User: The target is a calcineurin-like phosphoesterase domain-containing protein, and the binder is a 65-residue minibinder.

Target sequence: MNPIISGLGGLAAVGAAGAAYASLVERNLFTLRRFDVPVLPADARPLRVLQLSDLHLVPRQQRKIEWVRGLDALEPDLVVNTGDNFAAMDAAPSLVRAMEPLMERPGVFVMGSNDYYAPHFKNPAVYLTDRYAKAPAVRPMLPTDELRSAFTASGWVDLDNARTTMAVGAEGIPLDLVGVDDPHIELDDYASVSGPAPGDTALTVGVLHAPYQRVLNAMVADGAGLVIAGHTHGGQLALPVIGALVTNCDLDTSRAKGLSRWWPGAGLGEGRALPSSAAPGHAAYLHVSAGLGTSPYAPVRFACRPEATLLTLTPRV

Starting binder: PSPEYMEAKSDFVELILEHNDVDEETIRRVFESMYEFIRAGGMSEEEAVRVLRAIIRLFARILGR

Predicted complex (target, then binder):
């Protein structure tokens, strides 16, 4: 065997294994991530907040359905669904089945673009340009209202351009919960829900699908202590040292997933985003979920396992 | 296609179907694409099948086998 040909064969083998791993293995290695978020008043008992995001469910995904059902064993005090639940026109019954045990618990939700519109093919190179893709002119509509009605019938609160107070946990801790419809397709109307928290609430939690800076800044300026979002899929593709490559919004890639700090001015001012270590005292916590799924047209994950998140809200230190 | 290739493909499909939600046709196409890509890199059929067997063992280990 020619050594040059053997070397090319070795590189081809590594590339093939990597592609197969990303498409067939990692995107099905569901994981639960856990964070303590110190945002409650002194002496409050912790609150268990379970976030589900970006399920992109099709009915054949029985392993994902059963995995999500099993999250009820965590006994969350509040469930937060941050949108992009569908990946098929017929997914609503399967989505309800997946979340049914959790739907018996208090919950809130916002919609993402893939709750309204069917997925479409995107050239993967668009994700490398720092420009976010726009939807095609005509996209099939999904049965959003079938899912929305199931959520609201279970007692979950629609936070699409809405605000509510909920007593959460065994102590009935009053949370101020504010959300917007999906900023990625410009349905957000934060102005309609803006303003300081009602006087007796312990914490303002912002909820949105796509973490665009215009909404993050407005929520934090109004006193949000925690903001919960999805959308980015954690970049789906990450390099081990470099991290995520894209966010598909205007958020910096260092915040593509996980728990970070956000404040007005943290973004791409002066040519780069400021790290969470530079957070001022009024900064919020920001959690961005990498989500549980992928679209059928970009069905890969590398160095970015599909996830649900348990946020344990704890007293401030 | 050799019997060794066909056995490796069958074992790969069975492994992945057992552990994920991807449809069988997609799994088959990914295996076929891996083989063709490795062959295009210059490996013989025998060498490519041996490499595919190593990949199957690695994925089995990751998937908890």
């Amino acid at each position: 065997m020619n050594p040059i040909i053997s070397g090319l064969g070795g590189l081809a083998a590594v590339g093939a294994a990597g592609a197969a791993y990303a498409s067939l293995v990692e995107r099905n290695l569901f994981t639960l991530r856990r964070f303590d978020v110190p945002v409650l008043p002194a002496d409050a008992r912790p609150l268990r907040v379970l976030q589900l995001s970006d399920l992109h469910l099709v009915p054949r995904q029985q392993r994902k359905i059963e995995w999500v059902r099993g999250l009820d064993a965590l006994e969350p005090d509040l469930v937060v669904n941050t949108g992009d639940n569908f990946a098929a026109m017929d997914a609503a019954p399967s989505l309800v089945r997946a979340m049914e045990p959790l739907m018996e618990r208090p919950g809130v939700f916002v919609m993402g673009s893939n709750d309204y519109y069917a997925p479409h093919f995107k050239n993967p190179a668009v994700y490398l340009t720092d420009r976010y893709a726009k939807a095609p002119a005509v996209r099939p509509m999904l049965p959003t209202d079938e899912l929305r009605s199931a959520f609201t019938a279970s007692g979950w609160v629609d936070l699409d351009n809405a605000r509510t107070t909920m007593a959460v946990g065994a102590e009935g801790i009053p949370l101020d919960l504010v959300g917007v419809d999906d900023p990625h397709i410009e349905l957000d109307d934060y102005a309609s829900v803006s303003g300081p928290a009602p006087g007796d609430t312990a914490l303002t939690v912002g909820v949105l699908h796509a973490p665009y800076q215009r909404v993050l800044n407005a929520m934090v300026a109004d006193g949000a202590g925690l903001v919960i979002a999805g959308h980015t899929h954690g970049g789906q593709l990450a390099l081990p040292v470099i991290g995520a490559l894209v966010t598909n919004c205007d958020l910096d890639t260092s915040r593509a997933k996980g728990l970070s700090r956000w404040w007005p001015g943290a973004g791409l001012g002066e040519g780069r985003a400021l790290p969470s270590s530079a957070a001022p005292g009024h900064a919020a916590y920001l959690h961005v979920s990498a989500g549980l799924g992928t679209s059928p047209y970009a069905p890969v994950r590398f160095a970015c396992r599909p996830e649900a998140t348990l946020l344990t809200l704890t007293p401030r230190v | 296609p050799s019997p060794e290739y066909m056995e490796a493909k069958s074992d790969f499909v069975e492994l992945i179907l057992e552990h994920n939600d991807v449809d069988e046709e997609t799994i088959r196409r990914v295996f076929e694409s891996m083989y063709e890509f490795i062959r295009a890199g210059g490996m013989s059929e025998e060498e490519a099948v041996r490499v595919l067997r190593a990949i199957i063992r690695l994925f089995a280990r990751i998937l908890g086998r």

What is the site like?

Model: A target helix rich in glycine and alanine offers a low, nonpolar surface from G9 to A20, followed by the larger Y21, L24 and V25. Nearby lies a polar patch comprising R27, N28 and R60 to K64. The binder's three helices meet the nonpolar stretch, and its first loop faces the patch. All structures and binding changes here are computed predictions, unconfirmed by measurement.

User: Each round starts from the incumbent, the best design so far. What does F to R at position 37 do?

Model: It is predicted to be neutral, so the starting design stays. In the binder's second helix, F37 rests against target A12 and A16, while arginine reaches only A16. The aromatic ring appears dispensable, perhaps because arginine's long nonpolar stem covers some of the same surface.

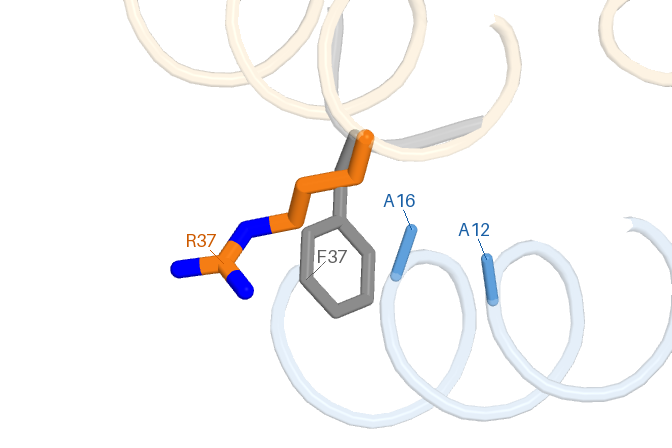
F to R at binder position 37 beside target A12 and A16, with the old side chain gray, the new one orange and target residues blue. In every panel, a dashed line is a polar contact in that particular model; the text follows the consensus of the predictions, so the two can differ.

User: And H to E at position 19?

Model: This ranks far better and becomes the incumbent. At the end of the binder's first helix, histidine only grazes target N28 and R63. Glutamate lies against target Q62 and R63, forming a salt bridge with R63 and a hydrogen bond to its backbone. Binder D21 also gains a salt bridge with target R27, though it loses some hydrogen bonds. An added negative charge plausibly suits this arginine-rich patch.

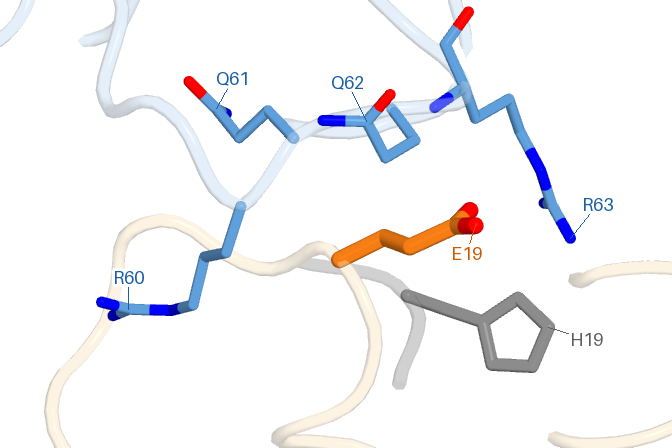
H to E at position 19 near target R60 to R63, with the old binder laid onto the new pose.

User: What about I to F at position 38?

Model: The model makes it far less likely to bind. In the second helix, binder I38 touches target A13, and phenylalanine touches both A13 and A16. However, the backbone hydrogen bond between binder G41 and target G9 disappears. The ring may be too bulky to let the helices sit close together.

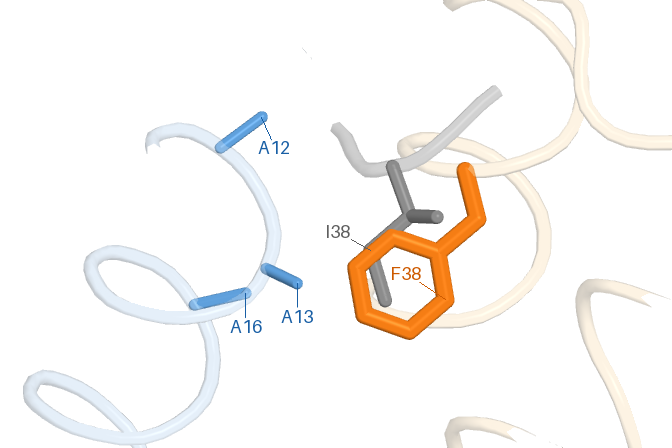
I to F at position 38 with target A12, A13 and A16.

User: How does D to N at position 21 fare?

Model: It ranks worse. In the binder's loop, D21 pairs with target R27, touches Q61 and hydrogen-bonds to R60 through its own backbone. Asparagine instead bonds to the backbones of target H56 and T294 and touches V58 and P296. Since the two side chains are similar in size, losing the charge is the likely cause.

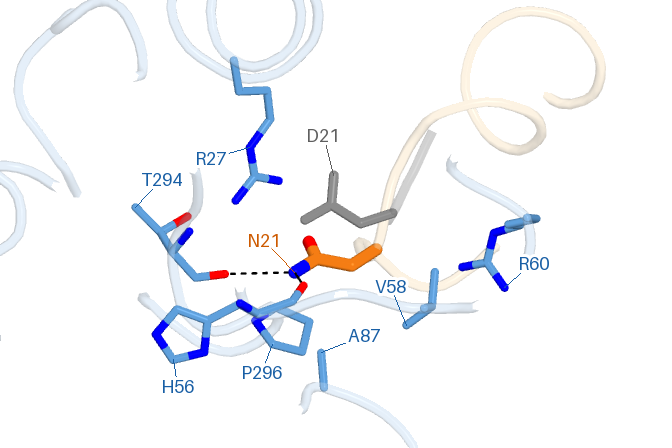
D to N at position 21 among target R27, H56, V58, R60, T294 and P296.

User: Take E to T at position 19 with D to E at position 21.

Model: The pair is computed to be strongly unfavorable. Binder T19 merely touches target N28, giving up the salt bridge with R63. Binder E21 keeps the charge and hydrogen-bonds to target Q61, but no longer pairs with R27. Losing both salt bridges could explain the drop, though neither edit's share is isolated.

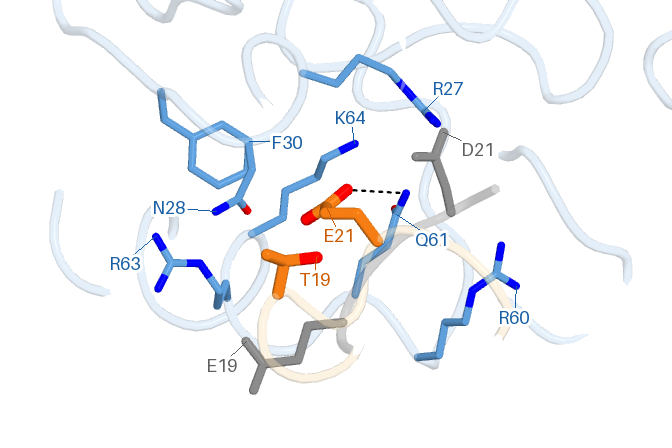
E to T at position 19 and D to E at position 21 near target R27, N28, R60, Q61 and R63.

User: What of I to V at position 16 with F to H at position 59?

Model: Together they rank far worse, and the model cannot place the binder reliably. In the incumbent, first-helix I16 touches target L24, and third-helix F59 spans target A17, A20, Y21 and V25. Valine is shorter and histidine more polar, so either might weaken this nonpolar contact.

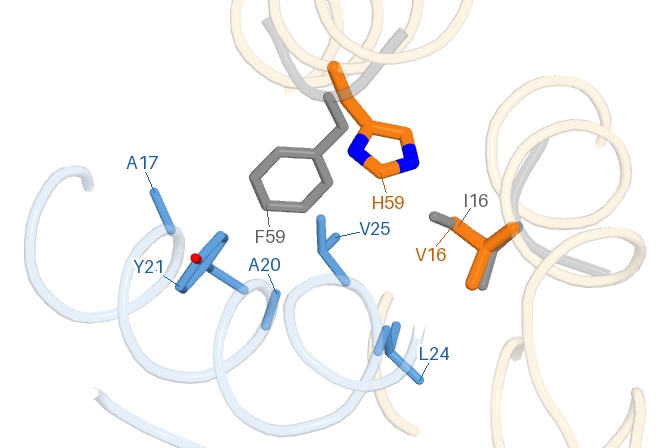
I to V at position 16 and F to H at position 59, laid onto the earlier pose beside target A17, A20, Y21, L24 and V25.

User: And N to Y at position 20 with I to M at position 38?

Model: That is predicted to be highly deleterious, leaving no dependable structure of the complex. Binder N20 normally hydrogen-bonds to target R60 and the backbone of L24, while binder I38 meets target A13. Tyrosine could crowd the loop, or flexible methionine could fit less snugly than isoleucine, but the two effects cannot be separated.

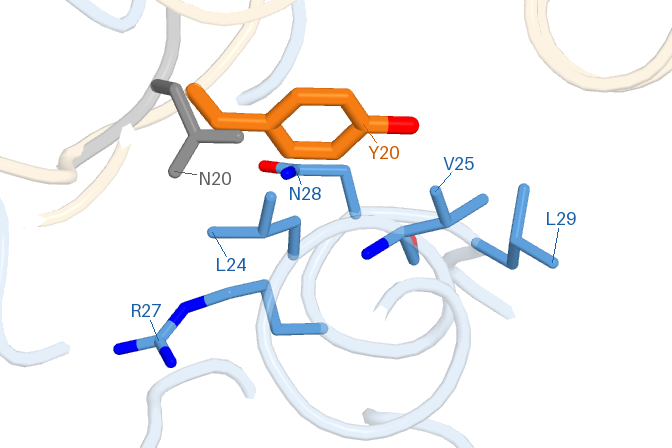
N to Y at position 20, laid onto the earlier pose near target L24, V25, R27, N28 and L29.

User: What happens with I to L at position 55?

Model: It ranks far worse. Both side chains reach target A17 from the binder's third helix, and the only loss is binder F59's contact with that same alanine. The contacts hardly explain so large a drop. Isoleucine's branch near the backbone may matter for the fit among the helices.

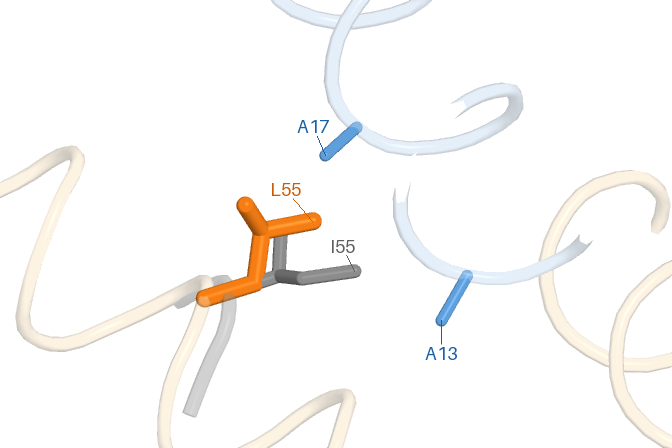
I to L at position 55 beside target A13 and A17.

User: How about D to F at position 21?

Model: The edit is predicted to be very harmful. Phenylalanine touches target L24, R27, N28 and Q61 but cannot keep aspartate's salt bridge with R27. Binder E19 also loses contacts with target Q62 and R63. As with asparagine, new contacts do not seem to compensate for removing the acid.

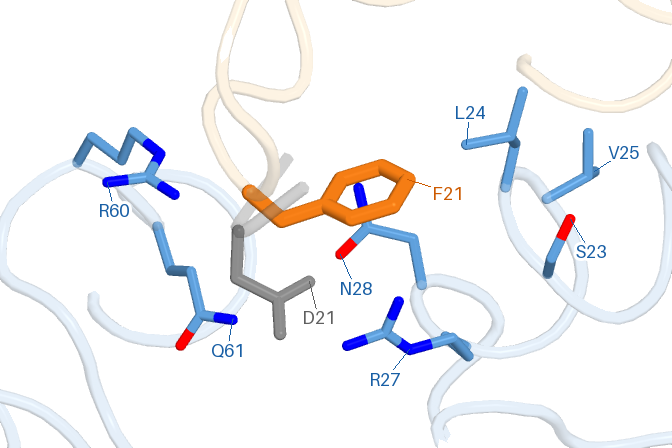
D to F at position 21 among target L24, R27, N28, R60 and Q61.

User: Consider E to T at position 19 with N to Q at position 20.

Model: This combination ranks worse. Binder T19 keeps only a hydrogen bond from its own backbone to target R63. Binder Q20 leans on target N28 without asparagine's bonds to L24 and R60, and binder D21 parts from target R27. The result fits a preference for glutamate at 19, although glutamine may contribute.

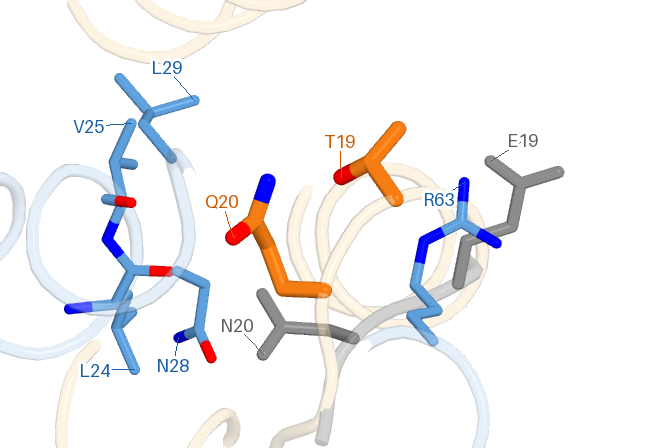
E to T at position 19 and N to Q at position 20 near target L24, N28 and R63, with the old binder laid onto the new pose.

User: What about F to V at position 37 with L to F at position 63?

Model: By the model, this variant is much less likely to bind. Binder V37 keeps contact with target A12 and adds A16. At the end of the third helix, binder F63 still meets target V25 but loses leucine's backbone hydrogen bond to target R63, and binder E19 shifts its contacts there. Because position 37 tolerates arginine, the bulkier residue at 63 is a suspect, but valine is not cleared.

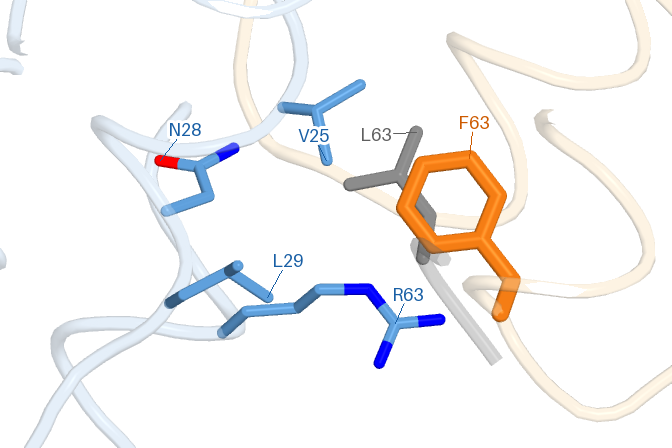
L to F at position 63 near target V25, N28, L29 and R63.

User: And M to A at position 34 with I to P at position 62?

Model: These are computed to be very unfavorable, and the binder's placement becomes uncertain. In the incumbent, M34 covers target A16 and A20, and binder I62 touches target Y21 and L29. Alanine removes most of a side chain that reaches a low surface, while proline tends to break helices. Either could be responsible.

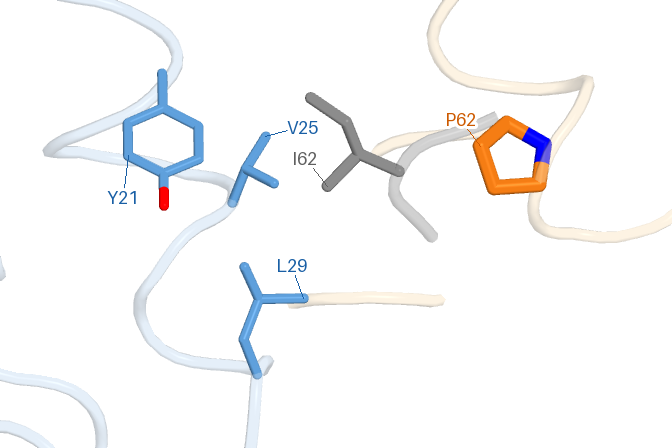
I to P at position 62, laid onto the earlier pose beside target Y21, V25 and L29.

User: Suppose the edits are N to L at position 20 and D to L at position 21.

Model: The design ranks far worse, with no trustworthy bound arrangement. Leucine side chains can reproduce neither binder N20's hydrogen bond to the backbone of target L24 nor binder D21's salt bridge with target R27. Such a greasy loop probably suits the polar patch poorly.

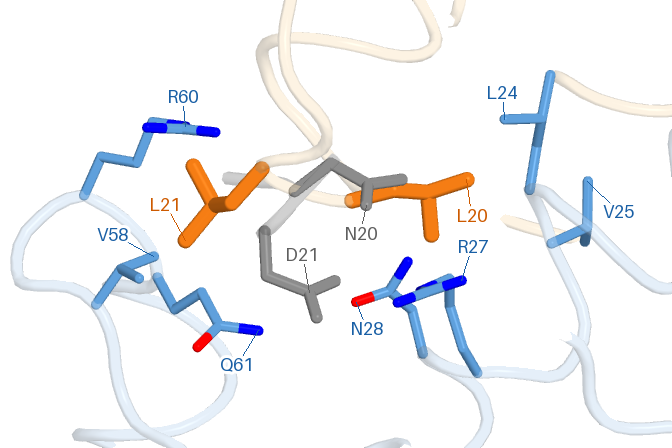
N to L at position 20 and D to L at position 21, laid onto the earlier pose near target L24, R27, N28, R60 and Q61.

User: What comes of V to N at position 22 with F to M at position 37?

Model: The pair is predicted to be beneficial and becomes the incumbent. In the loop, binder V22 contacts target L24, R27 and R60, whereas asparagine only brushes R60. Binder M37 lies against target G15 and A16 instead of A12. Binder N20 and D21 gain contacts with target L24 and R60, respectively, while binder E19 loses some with target Q62 and R63. These mixed changes do not clearly explain the gain, and neither edit can be credited alone.

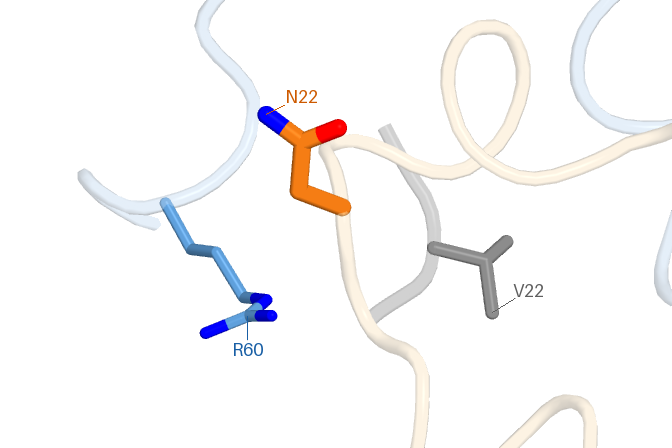
V to N at position 22 near target R60, with the old binder laid onto the new pose.

User: And N to T at position 20?

Model: It ranks better and is carried forward. In the incumbent, N20 hydrogen-bonds to target N28 and the backbone of L24, while threonine simply rests against N28. Meanwhile, binder E19 regains its salt bridge with target R63, and the backbones of binder E18 and E19 bond to that arginine. A compact polar residue may let the loop settle in a way that helps its neighbors.

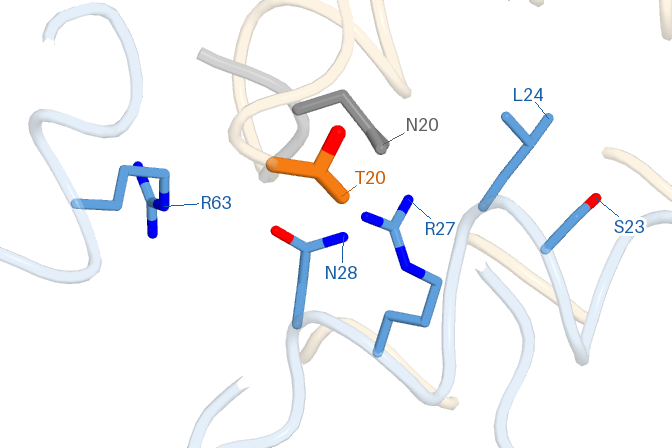
N to T at position 20 among target S23, L24, R27, N28 and R63.

User: Which design comes out on top?

Model: The one combining H to E at position 19, N to T at position 20, V to N at position 22 and F to M at position 37. It ranks far better than the start, and its interface is predicted with confidence.

Final binder: PSPEYMEAKSDFVELILEETDNDEETIRRVFESMYEMIRAGGMSEEEAVRVLRAIIRLFARILGR

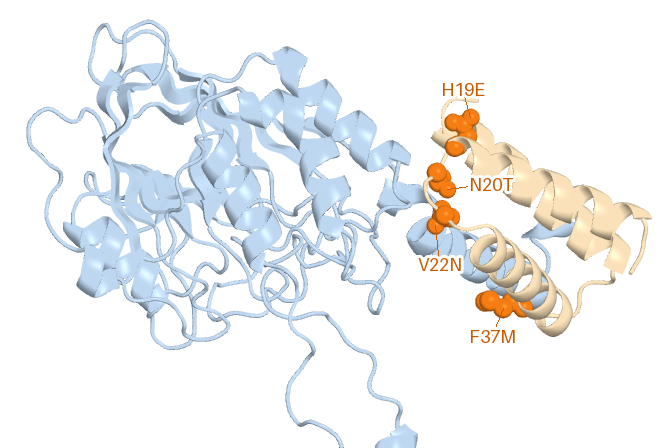
The whole final complex, with the target pale blue, the binder pale orange and side chains that differ from the start as orange spheres.

User: So what does this target want from a binder?

Model: At the polar patch, the predictions favor acids with compact polar neighbors. Binder E19 pairs with target R63, D21 hydrogen-bonds to the backbone of target Q62 to K64, and D23 pairs with target R60. Threonine is favored at binder position 20, and binder N22 bonds to the backbone of target L24, although its benefit is not isolated.

Along the target helix, the predictions favor closely fitted nonpolar side chains. Binder M34, I38 and I55 cover the alanines, while F12, I16, V30, F59, I62 and L63 gather around target A20, Y21, L24 and V25. Binder G41 meets target G9 backbone to backbone, and position 37 allows some variety.

The predictions argue against removing the acid at binder position 21, adding an aromatic ring at 38, or swapping isoleucine for leucine at 55. With less certainty, since the evidence comes from paired edits, they also disfavor threonine at 19, large hydrophobic residues at 20, and smaller, polar or helix-breaking replacements at 16, 34, 59 and 62.